Client: The target is Gar1, an H/ACA RNA-protein complex component from Methanohalophilus.

Target sequence: MKRLGVVSHLIGGRKLIVKGSESMAFCNIKDLPRKGSAVLDKKVARIGKVSDIIGPTAQPYIVVKIFSDVPDSKIKSWIREKVYVK

Starting antibody Fv, numbered sequentially along each chain: VH: QVQLVESGGGVVRPGRSLRLSCAASGFTFSDYSMNWVRQAPGKGLEWVAYIRYDGKIKYYRDSVKGRFTISRDDSKNTLYLQMNSLRTEDTAVYYCARENYPPDKDGFEPILLDVWGLGTTVTVSS VL: DIVMTQSPLSLSVTPGEPASISCRSSQSLQLSPSYIALDWYLQKPGHSPQLLIYLASKRASGVPDRFSGSGSGTEYTLKISRVEAEDVGVYYCMQNLDDPYTFGQGTKLEIK

Backbone model:
């Protein structure tokens, strides 16, 4: 598992924002996580898929579409958590 | 009724310590992340520290890192701020604030500081 | 740190007249077309701050519709369509896009 970053915001439509890790700053666009990549928590539980990458190259933000089977009560538990991609 | 009440402020000399408390009532304290925000006399608001609902994640403004420690005791519904090595620039009214992510009517879950305490005054002077 | 700059810092208004307060951020607060990490608070004299506006334009519960927020990118405005005596206090914009959360300097609203 590769670290994606820290969950920072819940933006509606079952989407969350991950503030990209420092290792992503100034990376080539091909080194960023691919759209559709599965996102996992620290216990390897499935969160959702990467749906977009936004923000400046100095600080990328990753939009994650949460899987439909994830309960709403679980979503808030990820605020400020480190999250990962395969 | 939802309420936050700070205590533990006082007048101290530079280099001394104080411990602030924030007593919560009227809601399930263990469900909420908490913040400290301060306001120097005649000045604006300044965020100080954050603690997540489970106590496992803490953030601090740079000027207080290594000197201040945020903590919580969910069994007592109480938030704490241990302030060591106090400086004159730490003089302020200190508020605790509840952080919430309430769903709004349009489906957003914004970060809100939705409940604030009454404040407790810390004065650091020679 | 994201710097939040308010203008004016002081405002004196005749009751029933409009008021407008500006807030500028040192970087964009916009995470999507509809998600803007900017809030407005009011601190009435002798009280702690209270939330007025969230996501730049949405009124918090119990806030009268004479308060409205607008803006995008780095430029934001709070408007009061008809100022009332109870609106006296200091208004702060705040960003929660990134750590640390930061506030503007405040705008003191007074009645003439």
């Amino acid at each position: 598992m590769k670290r994606l970053g820290v969950v920072s915001h819940l933006i509606g439509g079952r989407k969350l924002i991950v503030k990209g890790s420092e290792s992503m700053a100034f990376c080539n666009i091909k080194d960023l996580p691919r759209k559709g990549s599965a996102v996992l928590d620290k216990k390897v539980a499935r969160i959702g898929k990467v749906s977009d990458i936004i923000g400046p190259t100095a600080q990328p933000y990753i939009v994650v579409k949460i899987f439909s089977d994830v309960p709403d009560s679980k979503i808030k538990s990820w605020i400020r958590e480190k999250v990962y991609v395969k | 009724q939802v309420q936050l009440v700070e205590s533990g402020g006082g007048v101290v000399r530079p280099g001394r310590s104080l411990r602030l408390s924030c007593a919560a009532s009227g809601f399930t304290f263990s469900d909420y992340s908490m913040n400290w925000v301060r306001q120097a006399p005649g000045k604006g608001l300044e965020w100080v520290a954050y603690i997540r609902y489970d106590g496992k994640i803490k953030y601090y403004r740079d000027s207080v890192k290594g000197r201040f420690t945020i903590s919580r005791d969910d069994s007592k519904n109480t938030l704490y701020l241990q302030m060591n090595s106090l400086r004159t620039e730490d003089t302020a009214v200190y508020y605790c604030a509840r952080e919430n992510y309430p769903p709004d009517k349009d489906g957003f879950e914004p970060i809100l500081l939705d409940v604030w305490g009454l404040g407790t005054t810390v004065t650091v002077s020679s | 740190d994201i710097v939040m700059t308010q203008s004016p810092l002081s405002l004196s208004v005749t009751p029933g007249e409009p008021a407008s307060i500006s807030c500028r951020s040192s970087q964009s607060l916009q995470l999507s077309p509809s998600y803007i990490a900017l809030d407005w608070y009011l601190q009435k004299p002798g009280h702690s701050p209270q939330l007025l506006i969230y996501l730049a334009s949405k009124r918090a519960s119990g806030v009268p519709d004479r308060f409205s927020g607008s803006g995008s990118g780095t430029e934001y405005t709070l408007k009061i369509s008809r100022v009332e005596a109870e609106d006296v206090g200091v208004y702060y914009c705040m960003q929660n896009l990134d750590d640390p959360y930061t506030f503007g300097q405040g705008t003191k609203l007074e009645i003439k």

Consultant: All structures and binding effects here are computed predictions, not observations.

Client: The first round is heavy-chain R52K. The arginine hydrogen-bonds to the target's I79 backbone and forms a salt bridge with E81. What is the expected effect on binding?

Consultant: It is expected to enhance binding, so this variant becomes the template for further replacements. Lysine keeps both interactions and adds a hydrogen bond to the target's S77 backbone. Its compact charged tip probably fits these backbone carbonyls better.

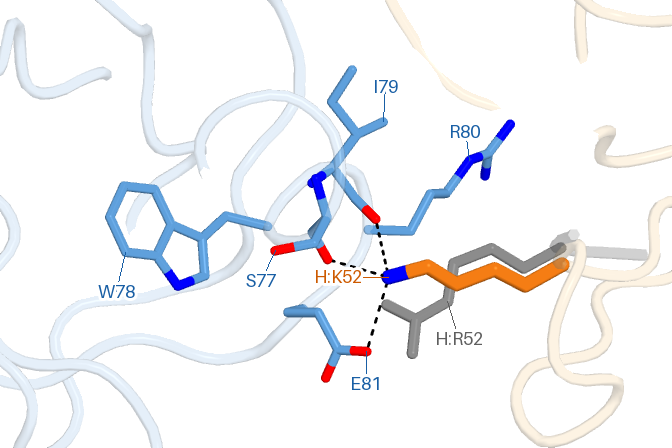
Heavy-chain R52K beside target S77 to E81, with the old side chain gray, the new one orange and target residues blue. These views use one predicted model apiece and draw its polar contacts as dashes; only those that persist from model to model count as bonds in the text.

Client: Light-chain A37 grazes target H9, and light-chain D99 forms a salt bridge with target R80. Would you expect A37P/D99L to destabilise the complex?

Consultant: No, the complex is likely stabilised, and both replacements join the template. Proline still only grazes H9, while leucine lies against R80, and light-chain L97 gains contact with target Y61. Nonpolar packing along arginine may outweigh the salt bridge, though proline could also help by stiffening its loop.

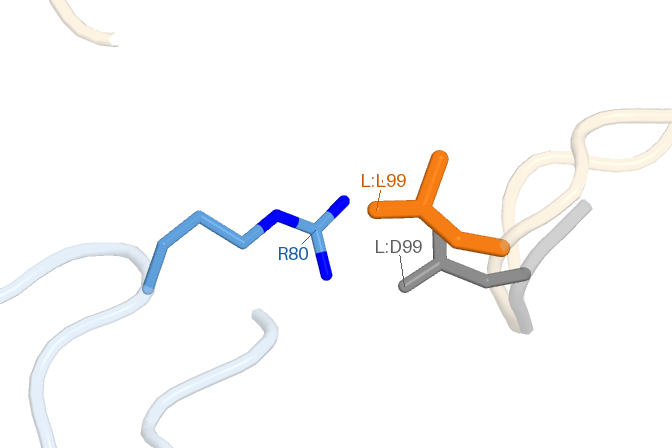
Light-chain D99L beside target R80.

Client: Heavy-chain Y101 contacts target K76 and I79, and heavy-chain E109 contacts target L10. Is Y101Q/E109Y a poorer binder than the template?

Consultant: Yes, it is predicted to be poorer, so the template stays. The I79 and L10 contacts survive, but glutamine misses K76, and heavy-chain I111 leaves target H9. Losing the broad ring at 101 may matter, but neither replacement is isolated.

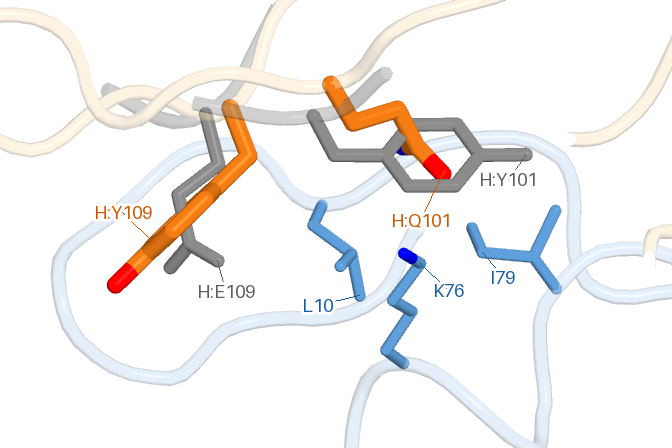
Heavy-chain Y101Q/E109Y beside target L10, K76 and I79.

Client: Light-chain N96 hydrogen-bonds through its backbone to target H9. What should N96T do to binding?

Consultant: It is expected to have little effect and is not kept. Threonine makes the same bond, presumably because a backbone contact depends little on the side chain.

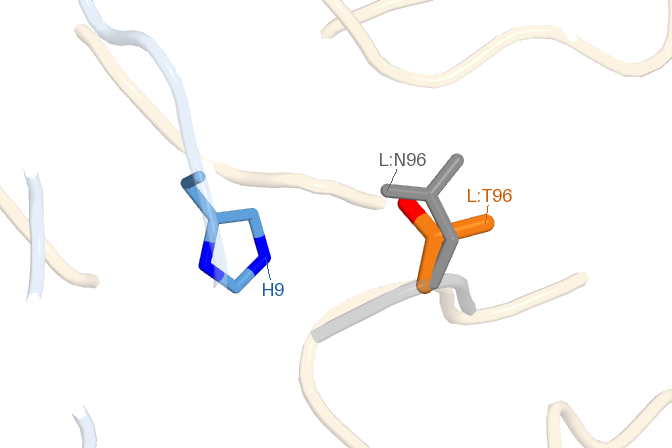
Light-chain N96T beside target H9.

Client: Heavy-chain F108 only brushes target I11 and G12. Would F108E destabilise the complex?

Consultant: No, stability likely stays about the same, and the template is unchanged. Glutamate hydrogen-bonds to the G12 backbone, while light-chain Y35 loses its bond to the target's L10 backbone. The two changes may offset each other.

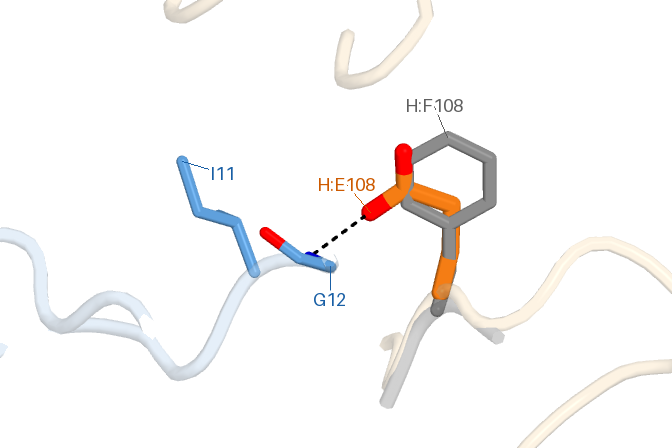
Heavy-chain F108E beside target I11 and G12.

Client: Next is heavy-chain E109N with light-chain N96T, where the old residues meet target L10 and H9 respectively. Is this a poorer binder?

Consultant: No, it is predicted to be roughly equivalent, and neither is adopted. Both contacts persist, suggesting that the negative charge at heavy-chain 109 contributes little.

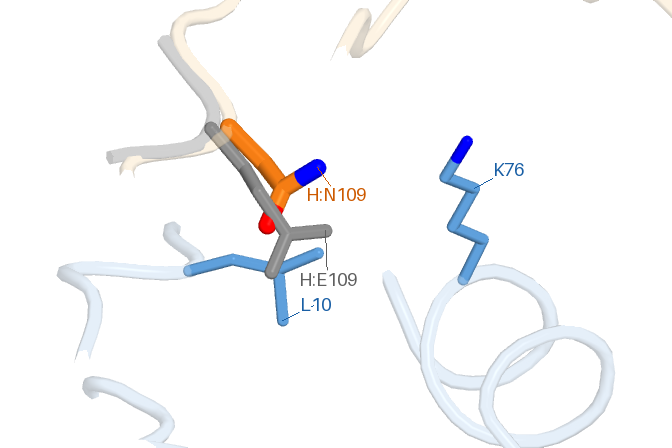
Heavy-chain E109N beside target L10 and K76.

Client: What do you expect from heavy-chain F108L/E109M? The phenylalanine skims target I11 and G12, and the glutamate rests on L10.

Consultant: Enhanced binding is expected, and this becomes the template. Leucine remains peripheral, but methionine lies along target L10, I11 and G12, with a backbone-to-backbone hydrogen bond to I11. Heavy-chain Y53 also gains contact with target K76. A flexible nonpolar side chain plausibly suits this hydrophobic strand, although the gain belongs to the pair.

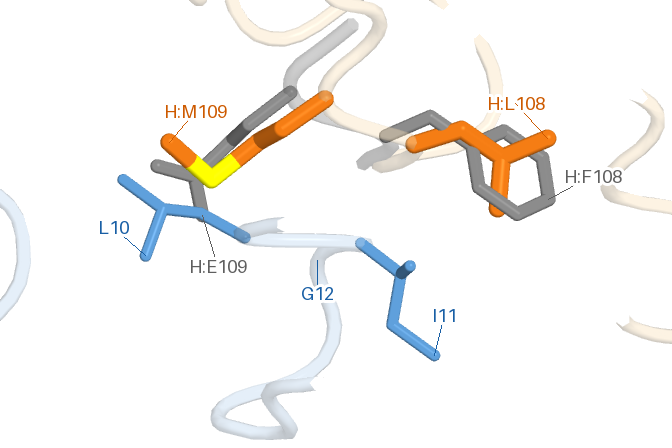
Heavy-chain F108L/E109M beside target L10, I11 and G12.

Client: Heavy-chain Y50 lies against target R80, and light-chain L97 against target Y61. Would Y50D/L97G destabilise the complex?

Consultant: Yes, it is likely destabilised severely, and the template stays. No reliable binding arrangement emerges, so new contacts cannot be described. Both replacements remove bulk that probably supports the interface.

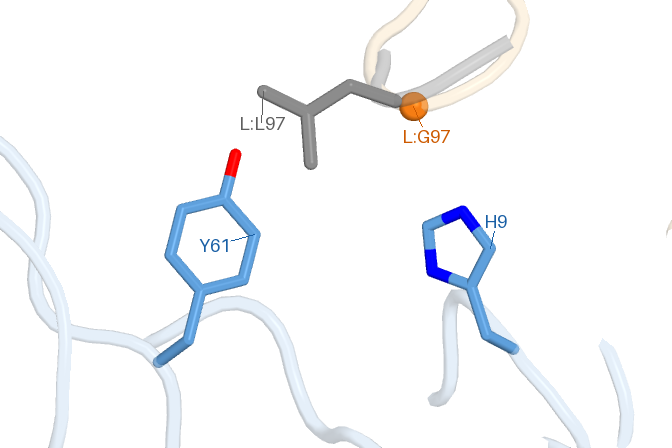
Light-chain L97G, overlaid on the template's pose, beside target H9 and Y61.

Client: Light-chain L99 sits against target R80. Is L99W a poorer binder?

Consultant: Yes, poorer in the prediction, so leucine stays. Tryptophan also touches R80, so the contacts do not explain the drop; its rigid ring may fit less comfortably.

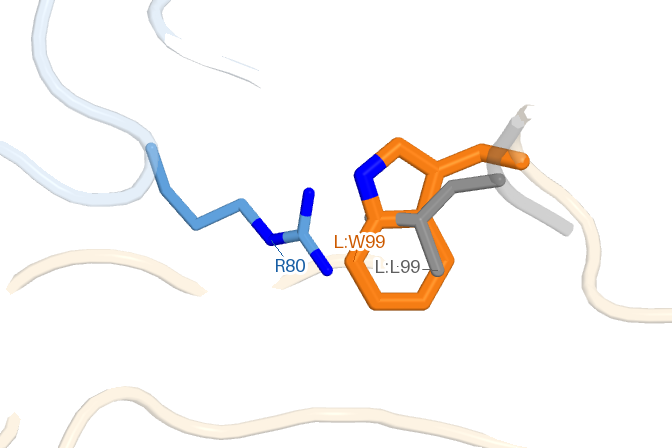
Light-chain L99W beside target R80.

Client: Heavy-chain Y50 contacts target R80, and light-chain D98 forms a salt bridge with target K19. What is the expected effect of Y50Q/D98F?

Consultant: It is expected to diminish binding greatly and is set aside. The antibody cannot be placed with confidence. Losing the ring beside R80, the charge beside K19, or both could be responsible.

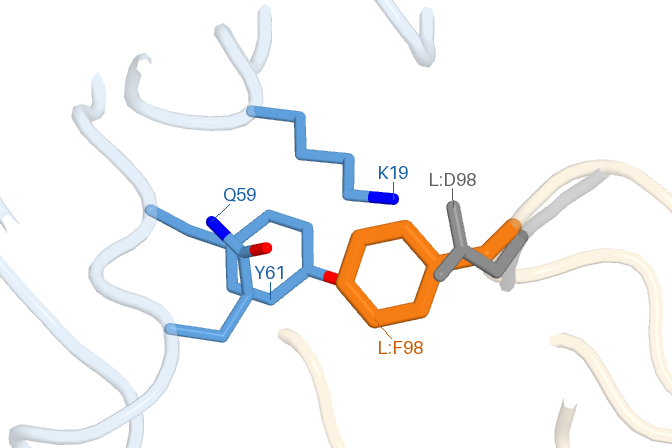
Light-chain D98F, overlaid on the template's pose, beside target K19, Q59 and Y61.

Client: Heavy-chain I111 touches target H9. Would I111L destabilise the complex?

Consultant: No, stability is likely much the same, and isoleucine stays. Leucine keeps the H9 contact, so a similarly sized nonpolar side chain seems sufficient.

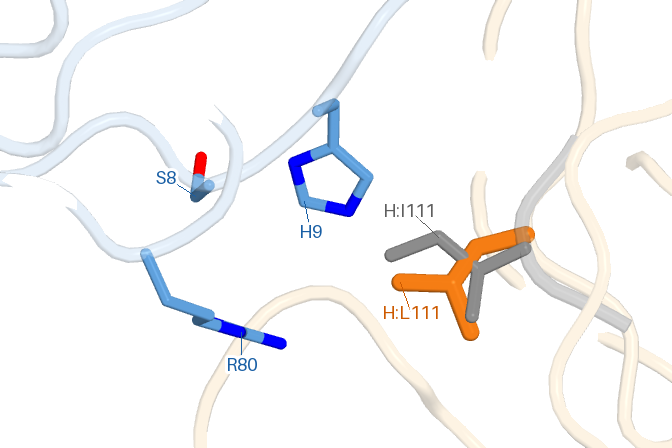
Heavy-chain I111L beside target S8, H9 and R80.

Client: Heavy-chain Y50 rests on target R80, while light-chain P37 scarcely reaches target H9. Is Y50V/P37A a poorer binder?

Consultant: Yes, it is predicted to be far poorer and is not kept. Valine hardly reaches R80, and alanine stays marginal at H9. The antibody shifts, and heavy-chain D31 and Y53 lose target K76. Valine is probably too short to replace the ring, though removing proline may contribute.

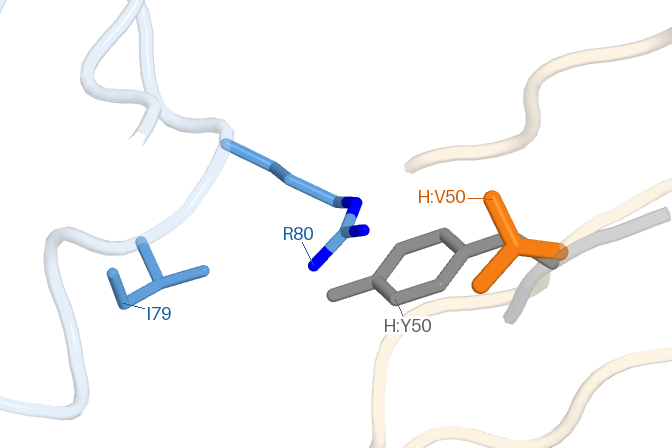
Heavy-chain Y50V beside target I79 and R80.

Client: What should heavy-chain D31E/Y50Q do? The aspartate's backbone hydrogen-bonds to target K76, and the tyrosine meets target R80.

Consultant: Binding is expected to fall sharply, so the template holds. The prediction gives no dependable placement. Since D31E is a conservative change at a backbone contact, losing tyrosine is the likelier cause, consistent with the other Y50 variants.

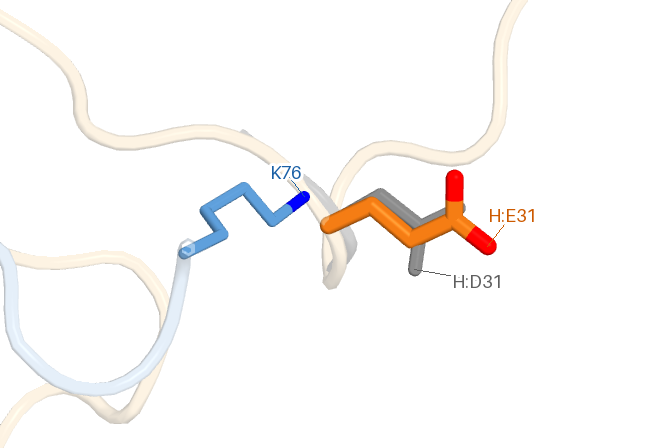
Heavy-chain D31E, overlaid on the template's pose, beside target K76.

Client: Light-chain D98 pairs with the charge of target K19. Would D98I alone destabilise the complex?

Consultant: Yes, the complex is likely much less stable, so aspartate stays. The antibody shifts, isoleucine meets target T57 instead, and heavy-chain contacts with target K76 and I79 are lost. The salt bridge appears to help position the whole antibody.

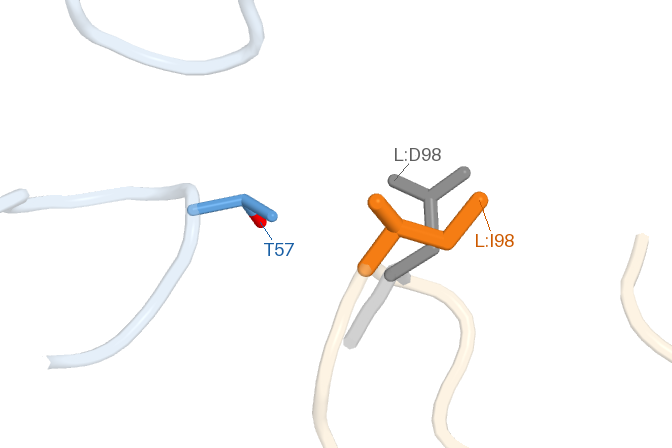
Light-chain D98I beside target T57, with the template overlaid on the new pose.

Client: Heavy-chain Y53 touches target K76 and hydrogen-bonds to the S77 backbone, while heavy-chain I57 lies against target R80 and E81. Is Y53T/I57D a poorer binder?

Consultant: Yes, far poorer by prediction, and it is dropped. Threonine makes no lasting contact, aspartate sits near the negative E81, and heavy-chain M109 loses target I11. Lost reach and charge repulsion may both contribute.

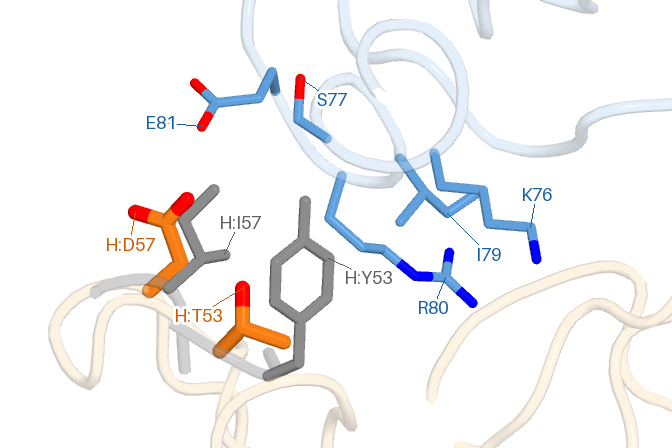
Heavy-chain Y53T/I57D beside target K76, S77, I79, R80 and E81.

Client: Heavy-chain K52 bonds to target E81 and the S77 and I79 backbones, and light-chain L97 contacts target Y61. What is expected of K52H/L97W?

Consultant: Greatly diminished binding is expected, leaving the template unchanged. Histidine touches target R80 and hydrogen-bonds to E81, but lacks the salt bridge and backbone bonds. Tryptophan keeps Y61 and bonds through its backbone to target H9. A shorter, mostly neutral histidine probably cannot stand in for lysine, though tryptophan's bulk may also hurt.

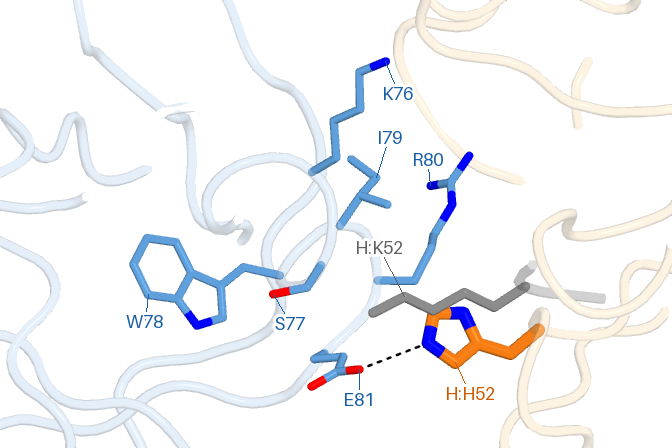
Heavy-chain K52H beside target K76 to E81.

Client: Would heavy-chain K52I/M109R destabilise the complex? The lysine holds target S77, I79 and E81, and the methionine covers target L10 to G12.

Consultant: Yes, it is likely destabilised greatly, and neither is kept. Isoleucine touches target R80 but makes none of lysine's polar bonds. Arginine retains L10, loses I11 and G12, and brings its positive charge near target K76. Either change could account for the loss.

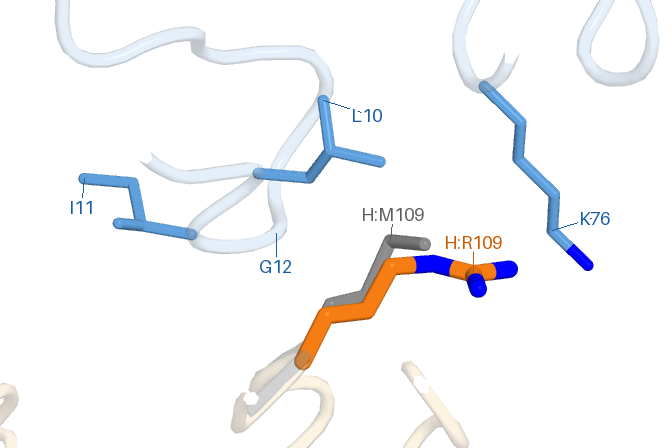
Heavy-chain M109R beside target L10, I11, G12 and K76.

Client: Which design ranks highest overall?

Consultant: The template carrying heavy-chain R52K/F108L/E109M and light-chain A37P/D99L, which is predicted to bind far better than the start.

Its sequence: VH: QVQLVESGGGVVRPGRSLRLSCAASGFTFSDYSMNWVRQAPGKGLEWVAYIKYDGKIKYYRDSVKGRFTISRDDSKNTLYLQMNSLRTEDTAVYYCARENYPPDKDGLMPILLDVWGLGTTVTVSS VL: DIVMTQSPLSLSVTPGEPASISCRSSQSLQLSPSYIPLDWYLQKPGHSPQLLIYLASKRASGVPDRFSGSGSGTEYTLKISRVEAEDVGVYYCMQNLDLPYTFGQGTKLEIK

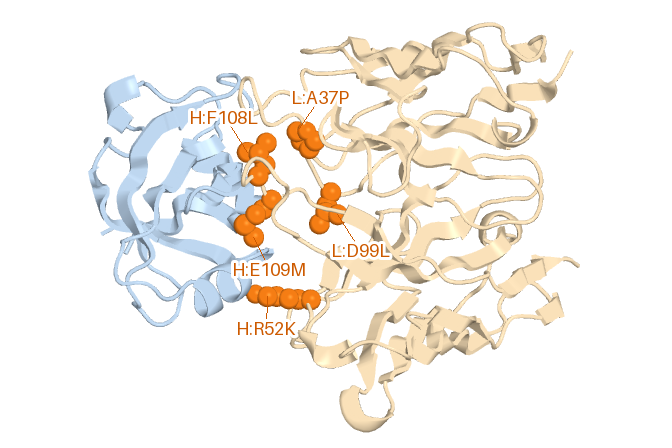
The final complex, with the target pale blue, the antibody pale orange and side chains that differ from the start as orange spheres.

Client: What does this target want from a binder?

Consultant: The predictions favor well-placed charges: aspartate at light-chain 98 against target K19, and lysine at heavy-chain 52 against target E81 and the S77 and I79 backbones. Single replacements support both.

Around target R80 they favor packing from heavy-chain Y50 and I57 and a medium-sized leucine at light-chain 99. They also favor tyrosines at heavy-chain 53 and 101 near target K76, and methionine at heavy-chain 109 along target L10 to G12. These preferences rest mostly on paired replacements and are less certain. Light-chain 96 and heavy-chain 108 and 111 appear to tolerate the changes tried.

The predictions argue against replacing heavy-chain Y50, since every variant lacking it ranks far lower, and against a hydrophobic residue at light-chain 98 or tryptophan at light-chain 99. More tentatively, they disfavor adding negative charge beside target E81 or positive charge beside target K76.